# Side-chain substitutions in a minibinder against elongation factor Ts

The target was elongation factor Ts from Candidatus Ryanbacteria, a protein that recharges elongation factor Tu during translation. Its sequence, possibly a single domain, was: MINLDILKELREQTDASIGACKTALEKADGNITRAMAFLREEGSKVAKKKSTRHTGIGLVEAYVHTNQRMGALLEIRSETDFVARNPEFKKLAHDIAMHITASAPENVPMLLEQPFIKDESKTVGALITESISRFGENIQITQFSRFEV

The starting binder was a helical 65-residue miniprotein: NKLSIYLQALIEDGLSEKTIERKMFKFMKRELKKRGIKMSDRRIRRMARRMVRKGFRMMRRRRRR

This is the structural model for those sequences.
């Protein structure tokens, strides 16, 4: 039933545990697209439970585009310094700062509703939900500033 | 603009020039559709290739500091 190559591909695309990937493939009858949808739904349930937790740490990320005429400063928080110092968390912050620079959201609620520039199949809010599931901690975009001249 | 920032993100991810060209073509096609602009696939591919090559030249210039 479960193809090892498909399992490896799902694992690589989702960064979910092998057990979670196997369960999702079983529920999806081996269909990788449906398995990814099941994994995203399950991750959303976990992230929703964690979304009320206090975030007392985090980082500030800056992006200035190469034309030096636009950029953004982003505050994004986590529960612990372990996640805040994780290179993957810093990459997430960088990607979001680039998105803010490109998409010019008016405020955080509007930012969370925008299709994410690197993968428009999901919103920035959905990206945060996936990240909460991946890191195992609450993560919040708290504020940003954007400049353009 | 969205295009140049998206391109920068792909370059930073370490994707090959060929892969980036393909992704830029698809991205440009979506952006043109959102704006109601009709353009042939051939022209979009030419624009994507030109933009990708410019982006790699700019990255090389930044490394020569």
């Amino acid at each position: 039933m479960i193809n090892l190559d498909i399992l490896k591909e799902l694992r690589e695309q989702t960064d979910a545990s092998i057990g979670a990937c196997k369960t999702a493939l079983e529920k999806a009858d081996g269909n990788i697209t449906r398995a990814m949808a099941f994994l995203r739904e399950e991750g959303s349930k976990v992230a929703k439970k964690k979304s009320t937790r206090h975030t007392g740490i985090g980082l500030v990320e800056a992006y200035v585009h190469t034309n030096q005429r636009m950029g953004a400063l982003l505050e994004i928080r986590s529960e612990t310094d372990f996640v805040a110092r994780n290179p993957e968390f810093k990459k997430l912050a960088h990607d979001i700062a680039m998105h803010i620079t490109a998409s010019a959201p008016e405020n955080v609620p509007m930012l969370l509703e925008q299709p994410f520039i690197k993968d428009e199949s999901k919103t920035v809010g959905a990206l945060i939900t996936e990240s909460i599931s991946r890191f195992g901690e609450n993560i919040q975009i708290t504020q940003f500033s954007r400049f353009e001249v | 603009n969205k295009l140049s920032i998206y391109l920068q993100a792909l370059i930073e991810d370490g994707l090959s020039e060929k892969t980036i060209e393909r992704k830029m073509f698809k991205f440009m096609k979506r952006e043109l559709k959102k704006r109601g602009i009709k353009m042939s696939d051939r022209r979009i591919r030419r624009m994507a290739r030109r933009m990708v090559r410019k982006g790699f030249r700019m990255m090389r210039r930044r490394r020569r500091r």

The site on the target comprised helical residues Lys91, His94, Met98, Ala102 and Ser103, strand residues Tyr63 and Met70, and loop residues His65, Thr66, Ile117, Lys118 and Glu120. All structures and binding effects here were computed, not measured. Each step modified the baseline, the best design up to that point.

## Arginine at 2 and 12, aspartate at 6, isoleucine at 27

The binder received arginine in place of Lys2 and Glu12, aspartate in place of Tyr6, and isoleucine in place of Phe27. The originals had touched the target's Ala102 (Lys2), His94 and Met98 (Glu12), Ile117 (Tyr6, Phe27) and Lys118 (Tyr6). Together they amounted to a large predicted downgrade, leaving no reliable binding geometry. Losing both aromatic rings around Ile117 may have contributed.

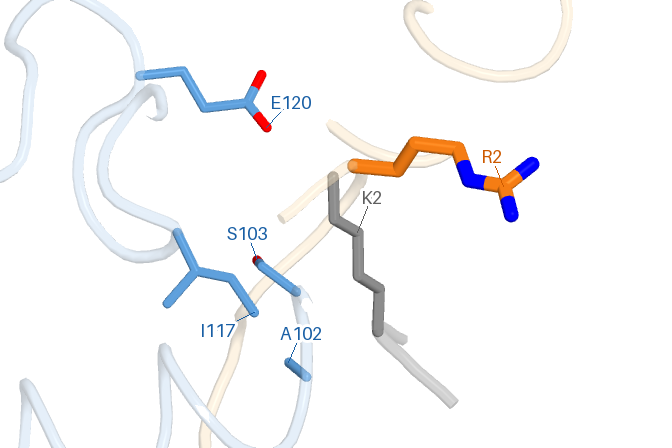
Arginine in place of Lys2, overlaid on the earlier pose near Ala102 and Ser103, with the old side chain gray, the new orange and target residues blue. These views use one predicted model apiece and draw its polar contacts as dashes; the text counts only contacts that most of the models share.

## Valine at 4

Valine was tried in place of Ser4, which hydrogen-bonded to the target's His65 from the first helix. The substitution reduced predicted affinity. Valine lay against His65, and the binder's Gln8 gained a hydrogen bond to the target's Tyr63, but apparently neither compensated for the lost hydroxyl.

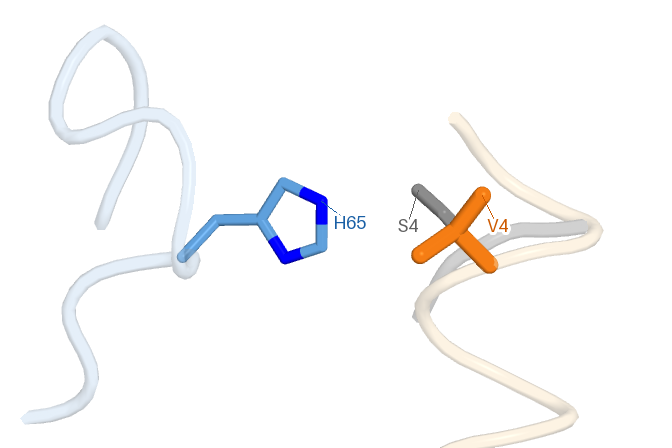
Valine in place of Ser4, beside target His65.

## Asparagine at 8, glycine at 9

Asparagine went in place of Gln8 and glycine in place of Ala9. Both originals rested on the target's Met98, and Ala9 also on Lys118. The computed effect on binding was negative. Asn8 hydrogen-bonded to the target's Tyr63, Gly9 made little contact, and the binder's Glu12 left Met98 while its Lys2 shifted from Ala102 to Ile117. Thinner coverage of Met98 was one plausible cause, and glycine's poor helix propensity another.

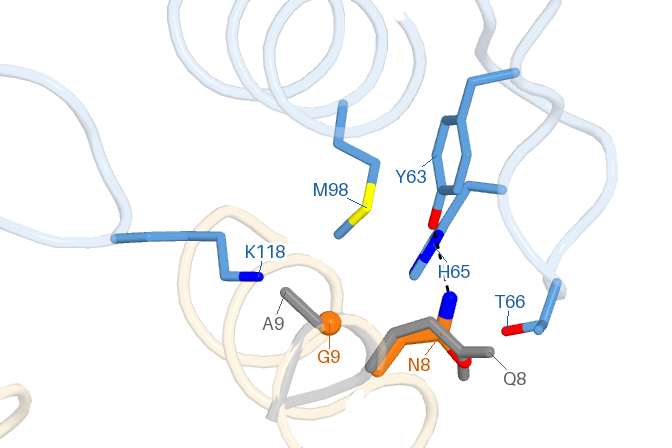
Asparagine and glycine in place of Gln8 and Ala9, with target Tyr63, Met98 and Lys118.

## Tyrosine at 27

Tyrosine was put in place of Phe27, a second-helix residue lying against the target's Ile117. Versus the baseline, this variant was probably the weaker binder. The ring lost Ile117 and only grazed the target's Glu120, suggesting that a hydroxyl suited this nonpolar contact poorly.

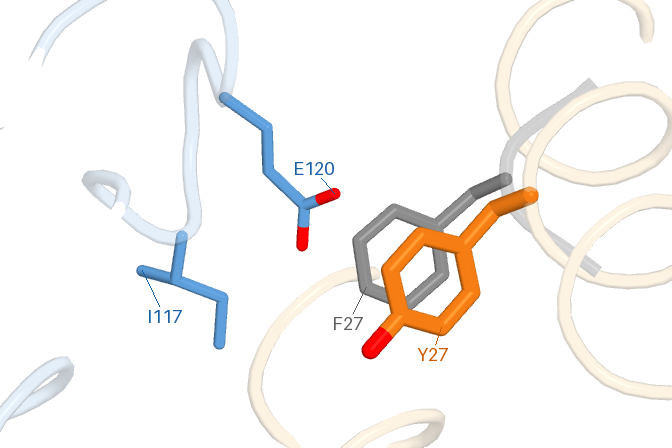
Tyrosine in place of Phe27, near target Ile117 and Glu120.

## Valine at 5

Valine was introduced in place of Ile5, which sat against the target's His65, Met98, Thr101 and Ala102. It was a predicted upgrade and became the baseline. Valine kept all these partners except Thr101, and the binder's Gln8 gained contact with the target's Thr66. The smaller hydrophobic group may have let the helix settle more comfortably.

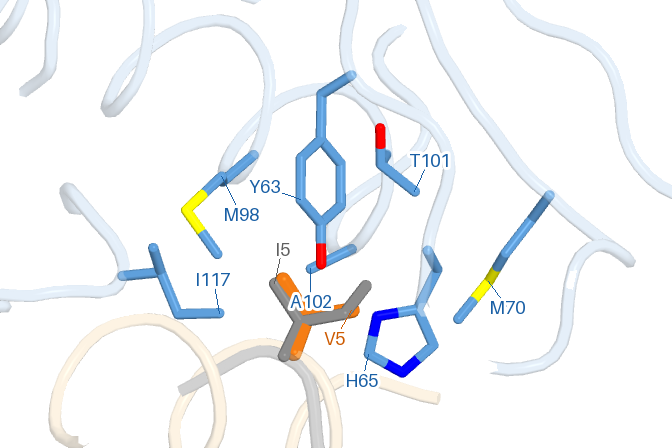
Valine in place of Ile5, among target His65, Met98, Thr101 and Ala102.

## Glutamine at 31, phenylalanine at 32

The second helix received glutamine in place of Glu31, which lay close to the target's like-charged Glu120, and phenylalanine in place of Leu32, which had no stable target contact. The pair enhanced predicted affinity and was carried forward. Gln31 hydrogen-bonded to Glu120, while Phe32 stayed off the interface. Exchanging repulsion for a hydrogen bond was the likeliest explanation, although neither substitution was tested alone.

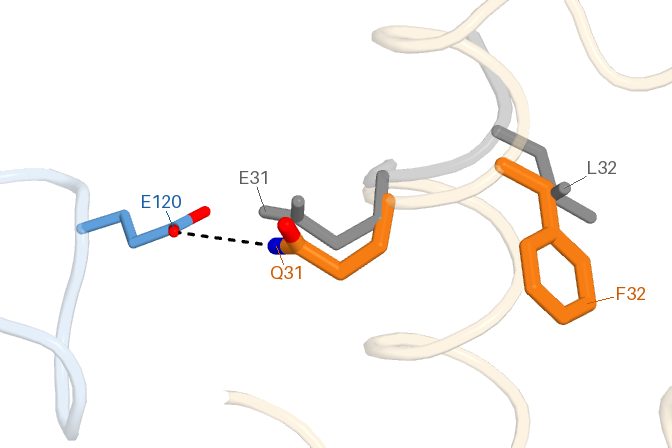
Glutamine and phenylalanine in place of Glu31 and Leu32, with target Glu120.

## Arginine at 1

Arginine was tried in place of Asn1, the terminal residue that brushed the target's Met70. Its modelled effect on binding was negative. Arginine's contact was equally marginal, so the interface offered no explanation.

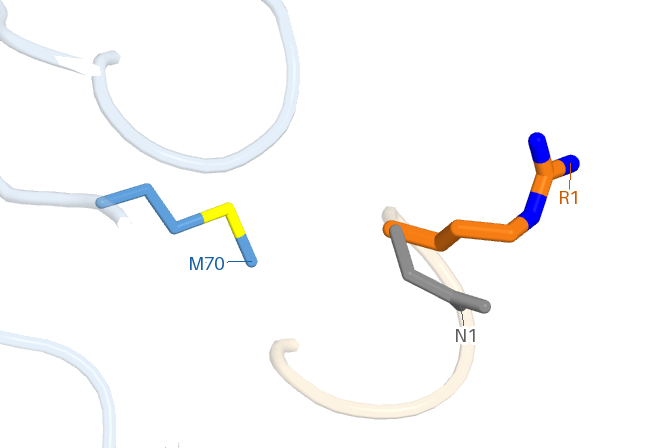
Arginine in place of Asn1, near target Met70.

## Arginine at 34

Arginine went in place of Lys34, which formed a salt bridge with the target's Glu120. The variant was probably about as good a binder as the baseline, which was retained. The bridge persisted, suggesting that either positive group served.

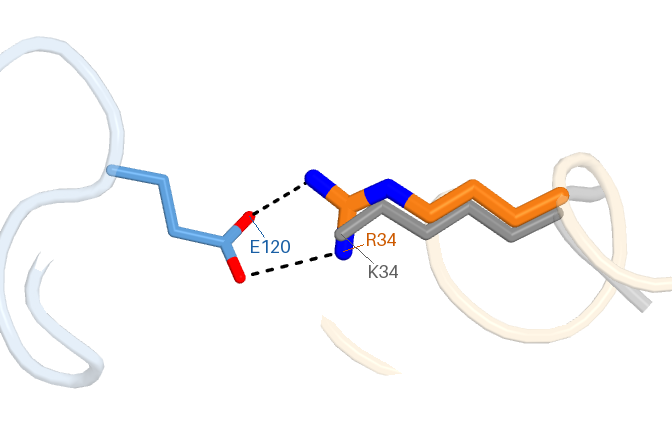
Arginine in place of Lys34, beside target Glu120.

## Tryptophan at 9

Tryptophan was put in place of Ala9, against the target's Met98 and Lys118. It was a downgrade to predicted binding. Tryptophan kept both partners, and the binder's Lys2 and Arg62 gained contacts with the target's Ile117 and Thr66, respectively. These gains did not explain the decline; the bulky ring may have disturbed the helix's seating.

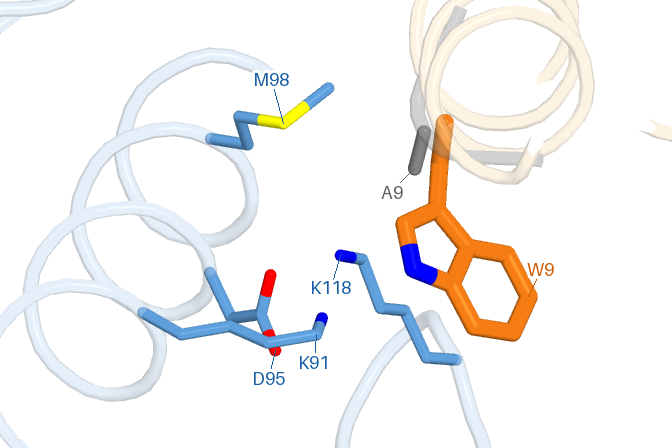
Tryptophan in place of Ala9, with target Met98 and Lys118.

## Asparagine at 13, glutamate at 31

Asparagine went in place of Asp13, which formed salt bridges with the target's Lys91 and Lys118, and glutamate in place of Gln31, the partner of the target's Glu120. The pair sharply reduced predicted affinity, and no dependable pose emerged. Removing the bridging charge while restoring repulsion probably harmed both regions.

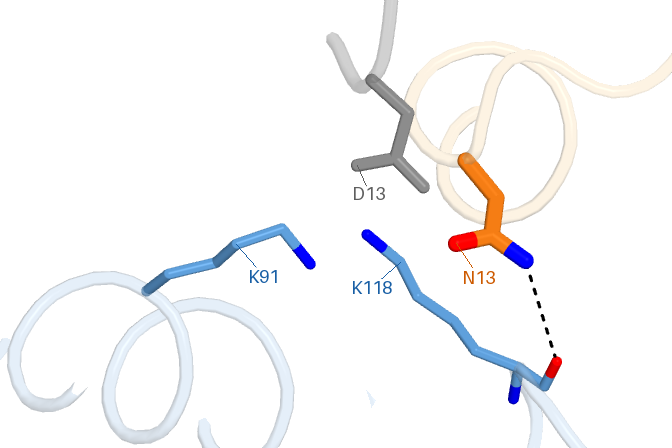
Asparagine in place of Asp13, near target Lys91 and Lys118.

## Glutamine at 10

Glutamine was tried in place of Leu10, a first-helix residue without a persistent target contact. The computed effect was essentially neutral, and the baseline stood. Glutamine only skimmed the target's Lys118, consistent with a peripheral position.

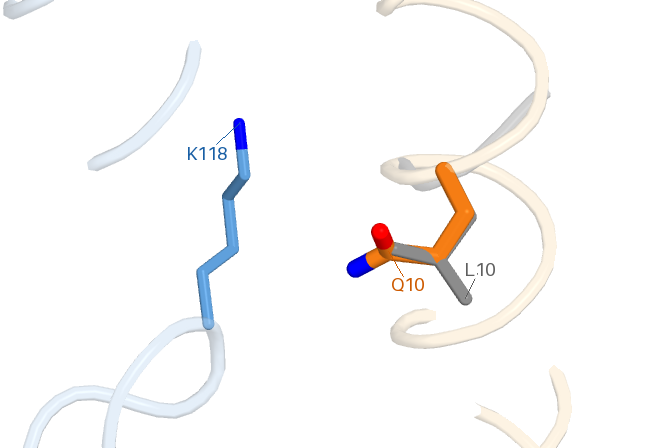
Glutamine in place of Leu10, near target Lys118.

## Arginine at 1, phenylalanine at 12, tyrosine at 34, glutamate at 62

This step put arginine in place of Asn1, phenylalanine in place of Glu12, tyrosine in place of Lys34 and glutamate in place of Arg62. Glu12 had hydrogen-bonded to the target's His94 and Lys34 had paired with Glu120, whereas Asn1 and Arg62 grazed Met70 and Thr66. The variant was probably a much weaker binder and could not be placed confidently. Neither aromatic replacement could have reproduced the original charge.

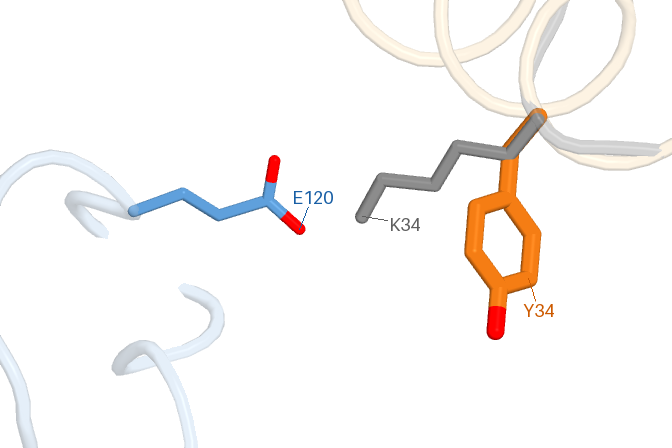
Tyrosine in place of Lys34, overlaid on the earlier pose beside target Glu120.

## Serine at 5, histidine at 12, lysine at 27, tyrosine at 31

The binder received serine in place of Val5, histidine in place of Glu12, lysine in place of Phe27 and tyrosine in place of Gln31. The originals had engaged target residues including Met98, His94, Ile117 and Glu120, respectively. The result was a severe predicted downgrade, with no well-defined complex. Polar groups at the hydrophobic contacts were plausible, unproven contributors.

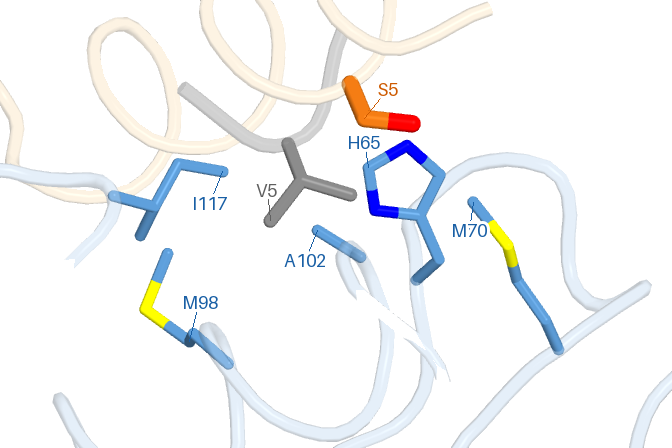
Serine in place of Val5, with target His65, Met98 and Ala102.

## Aspartate at 1, arginine at 9, methionine at 12, threonine at 31

Aspartate went in place of Asn1, arginine in place of Ala9, methionine in place of Glu12 and threonine in place of Gln31. The originals had touched the target's Met70 (faintly), Met98 and Lys118, His94 and Met98, and Glu120, respectively. The set greatly reduced predicted affinity and left the pose uncertain. Arg9 may have crowded and repelled Lys118, while methionine lacked the carboxylate that had engaged His94.

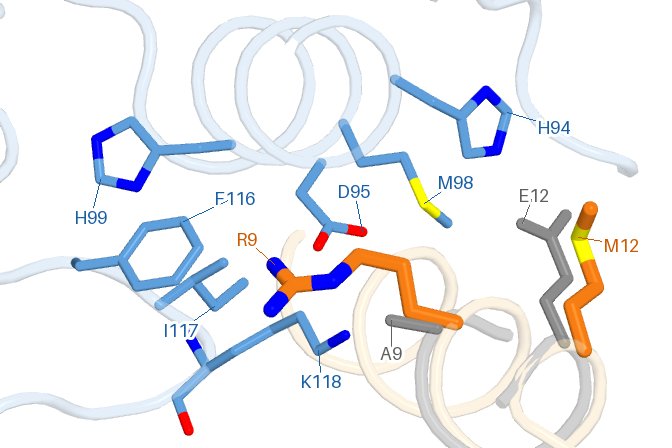
Methionine and arginine in place of Glu12 and Ala9, overlaid on the earlier pose near target His94, Met98 and Lys118.

## Serine at 9, arginine at 34

Serine was put in place of Ala9, against the target's Met98 and Lys118, and arginine in place of Lys34, opposite the target's Glu120. The modelled effect was about neutral, and the pair was not adopted. Both positions kept their contacts, suggesting that serine was small enough to fit.

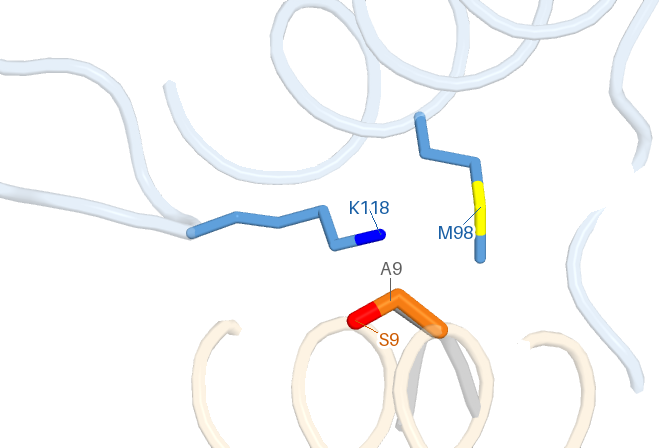
Serine in place of Ala9, with target Met98 and Lys118.

## Serine at 9, alanine at 20, arginine at 34, histidine at 59

The same pair was combined with alanine in place of Ile20 and histidine in place of Met59, second- and third-helix residues without stable target contacts. This variant was probably the stronger binder and became the baseline. Ser9 and Arg34 kept their partners, while Ala20 and His59 remained off the interface. The preceding step implicated one or both additions, perhaps through the binder's own fold, but contacts did not explain the gain.

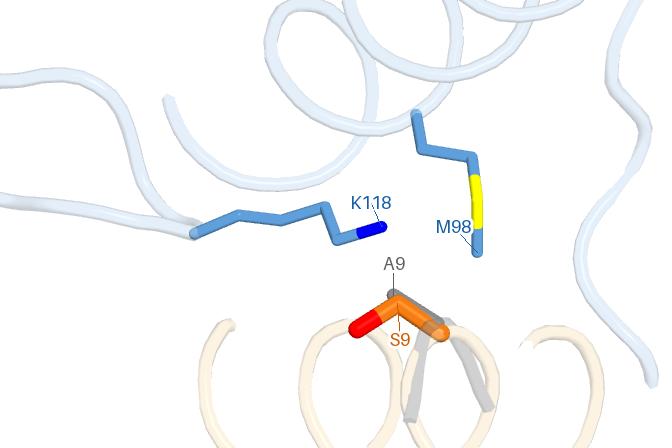
Serine in place of Ala9, beside target Met98 and Lys118.

## Alanine at 8, leucine at 11 and 39, tyrosine at 59

Alanine went in place of Gln8, leucine in place of Ile11 and Met39, and tyrosine in place of His59. Only Gln8 had consistently touched the target, at Thr66 and Met98. The set was a predicted downgrade and was discarded. Ala8 merely grazed the target's Tyr63, His65 and Met98, so lost reach was a plausible cause, though the other substitutions could have acted indirectly.

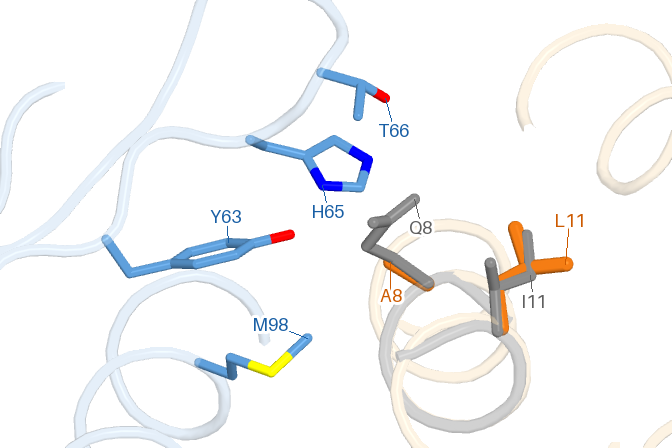
Alanine and leucine in place of Gln8 and Ile11, with target Tyr63, His65, Thr66 and Met98.

## The resulting design and the target's preferences

The best design carried Val5, Ser9, Ala20, Gln31, Phe32, Arg34 and His59. It was predicted to bind far better than the start, with a confidently modelled interface. Its sequence was: NKLSVYLQSLIEDGLSEKTAERKMFKFMKRQFKRRGIKMSDRRIRRMARRMVRKGFRMHRRRRRR

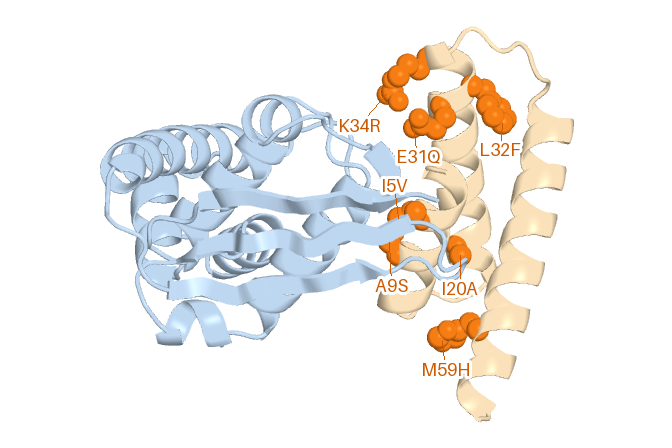
The final complex, with the target pale blue, the binder pale orange and the changed side chains as orange spheres.

Along the binder's first helix, the predictions favored a hydrogen-bonding serine at 4 for the target's His65, a compact hydrophobic residue at 5 against Met98 and Ala102, glutamine's reach at 8, and alanine or serine at 9. They also supported keeping Glu12 for the target's His94 and Asp13 for Lys91 and Lys118, although these were only replaced in combinations.

The target's Ile117 appeared best covered by the binder's Tyr6 and Phe27, and its Glu120 by positive residues at 30 and 34 with a neutral hydrogen-bond donor at 31. The predictions argued against bulk at 9, tyrosine at 27, arginine at 1, negative charge facing Glu120, and replacing several established contacts at once.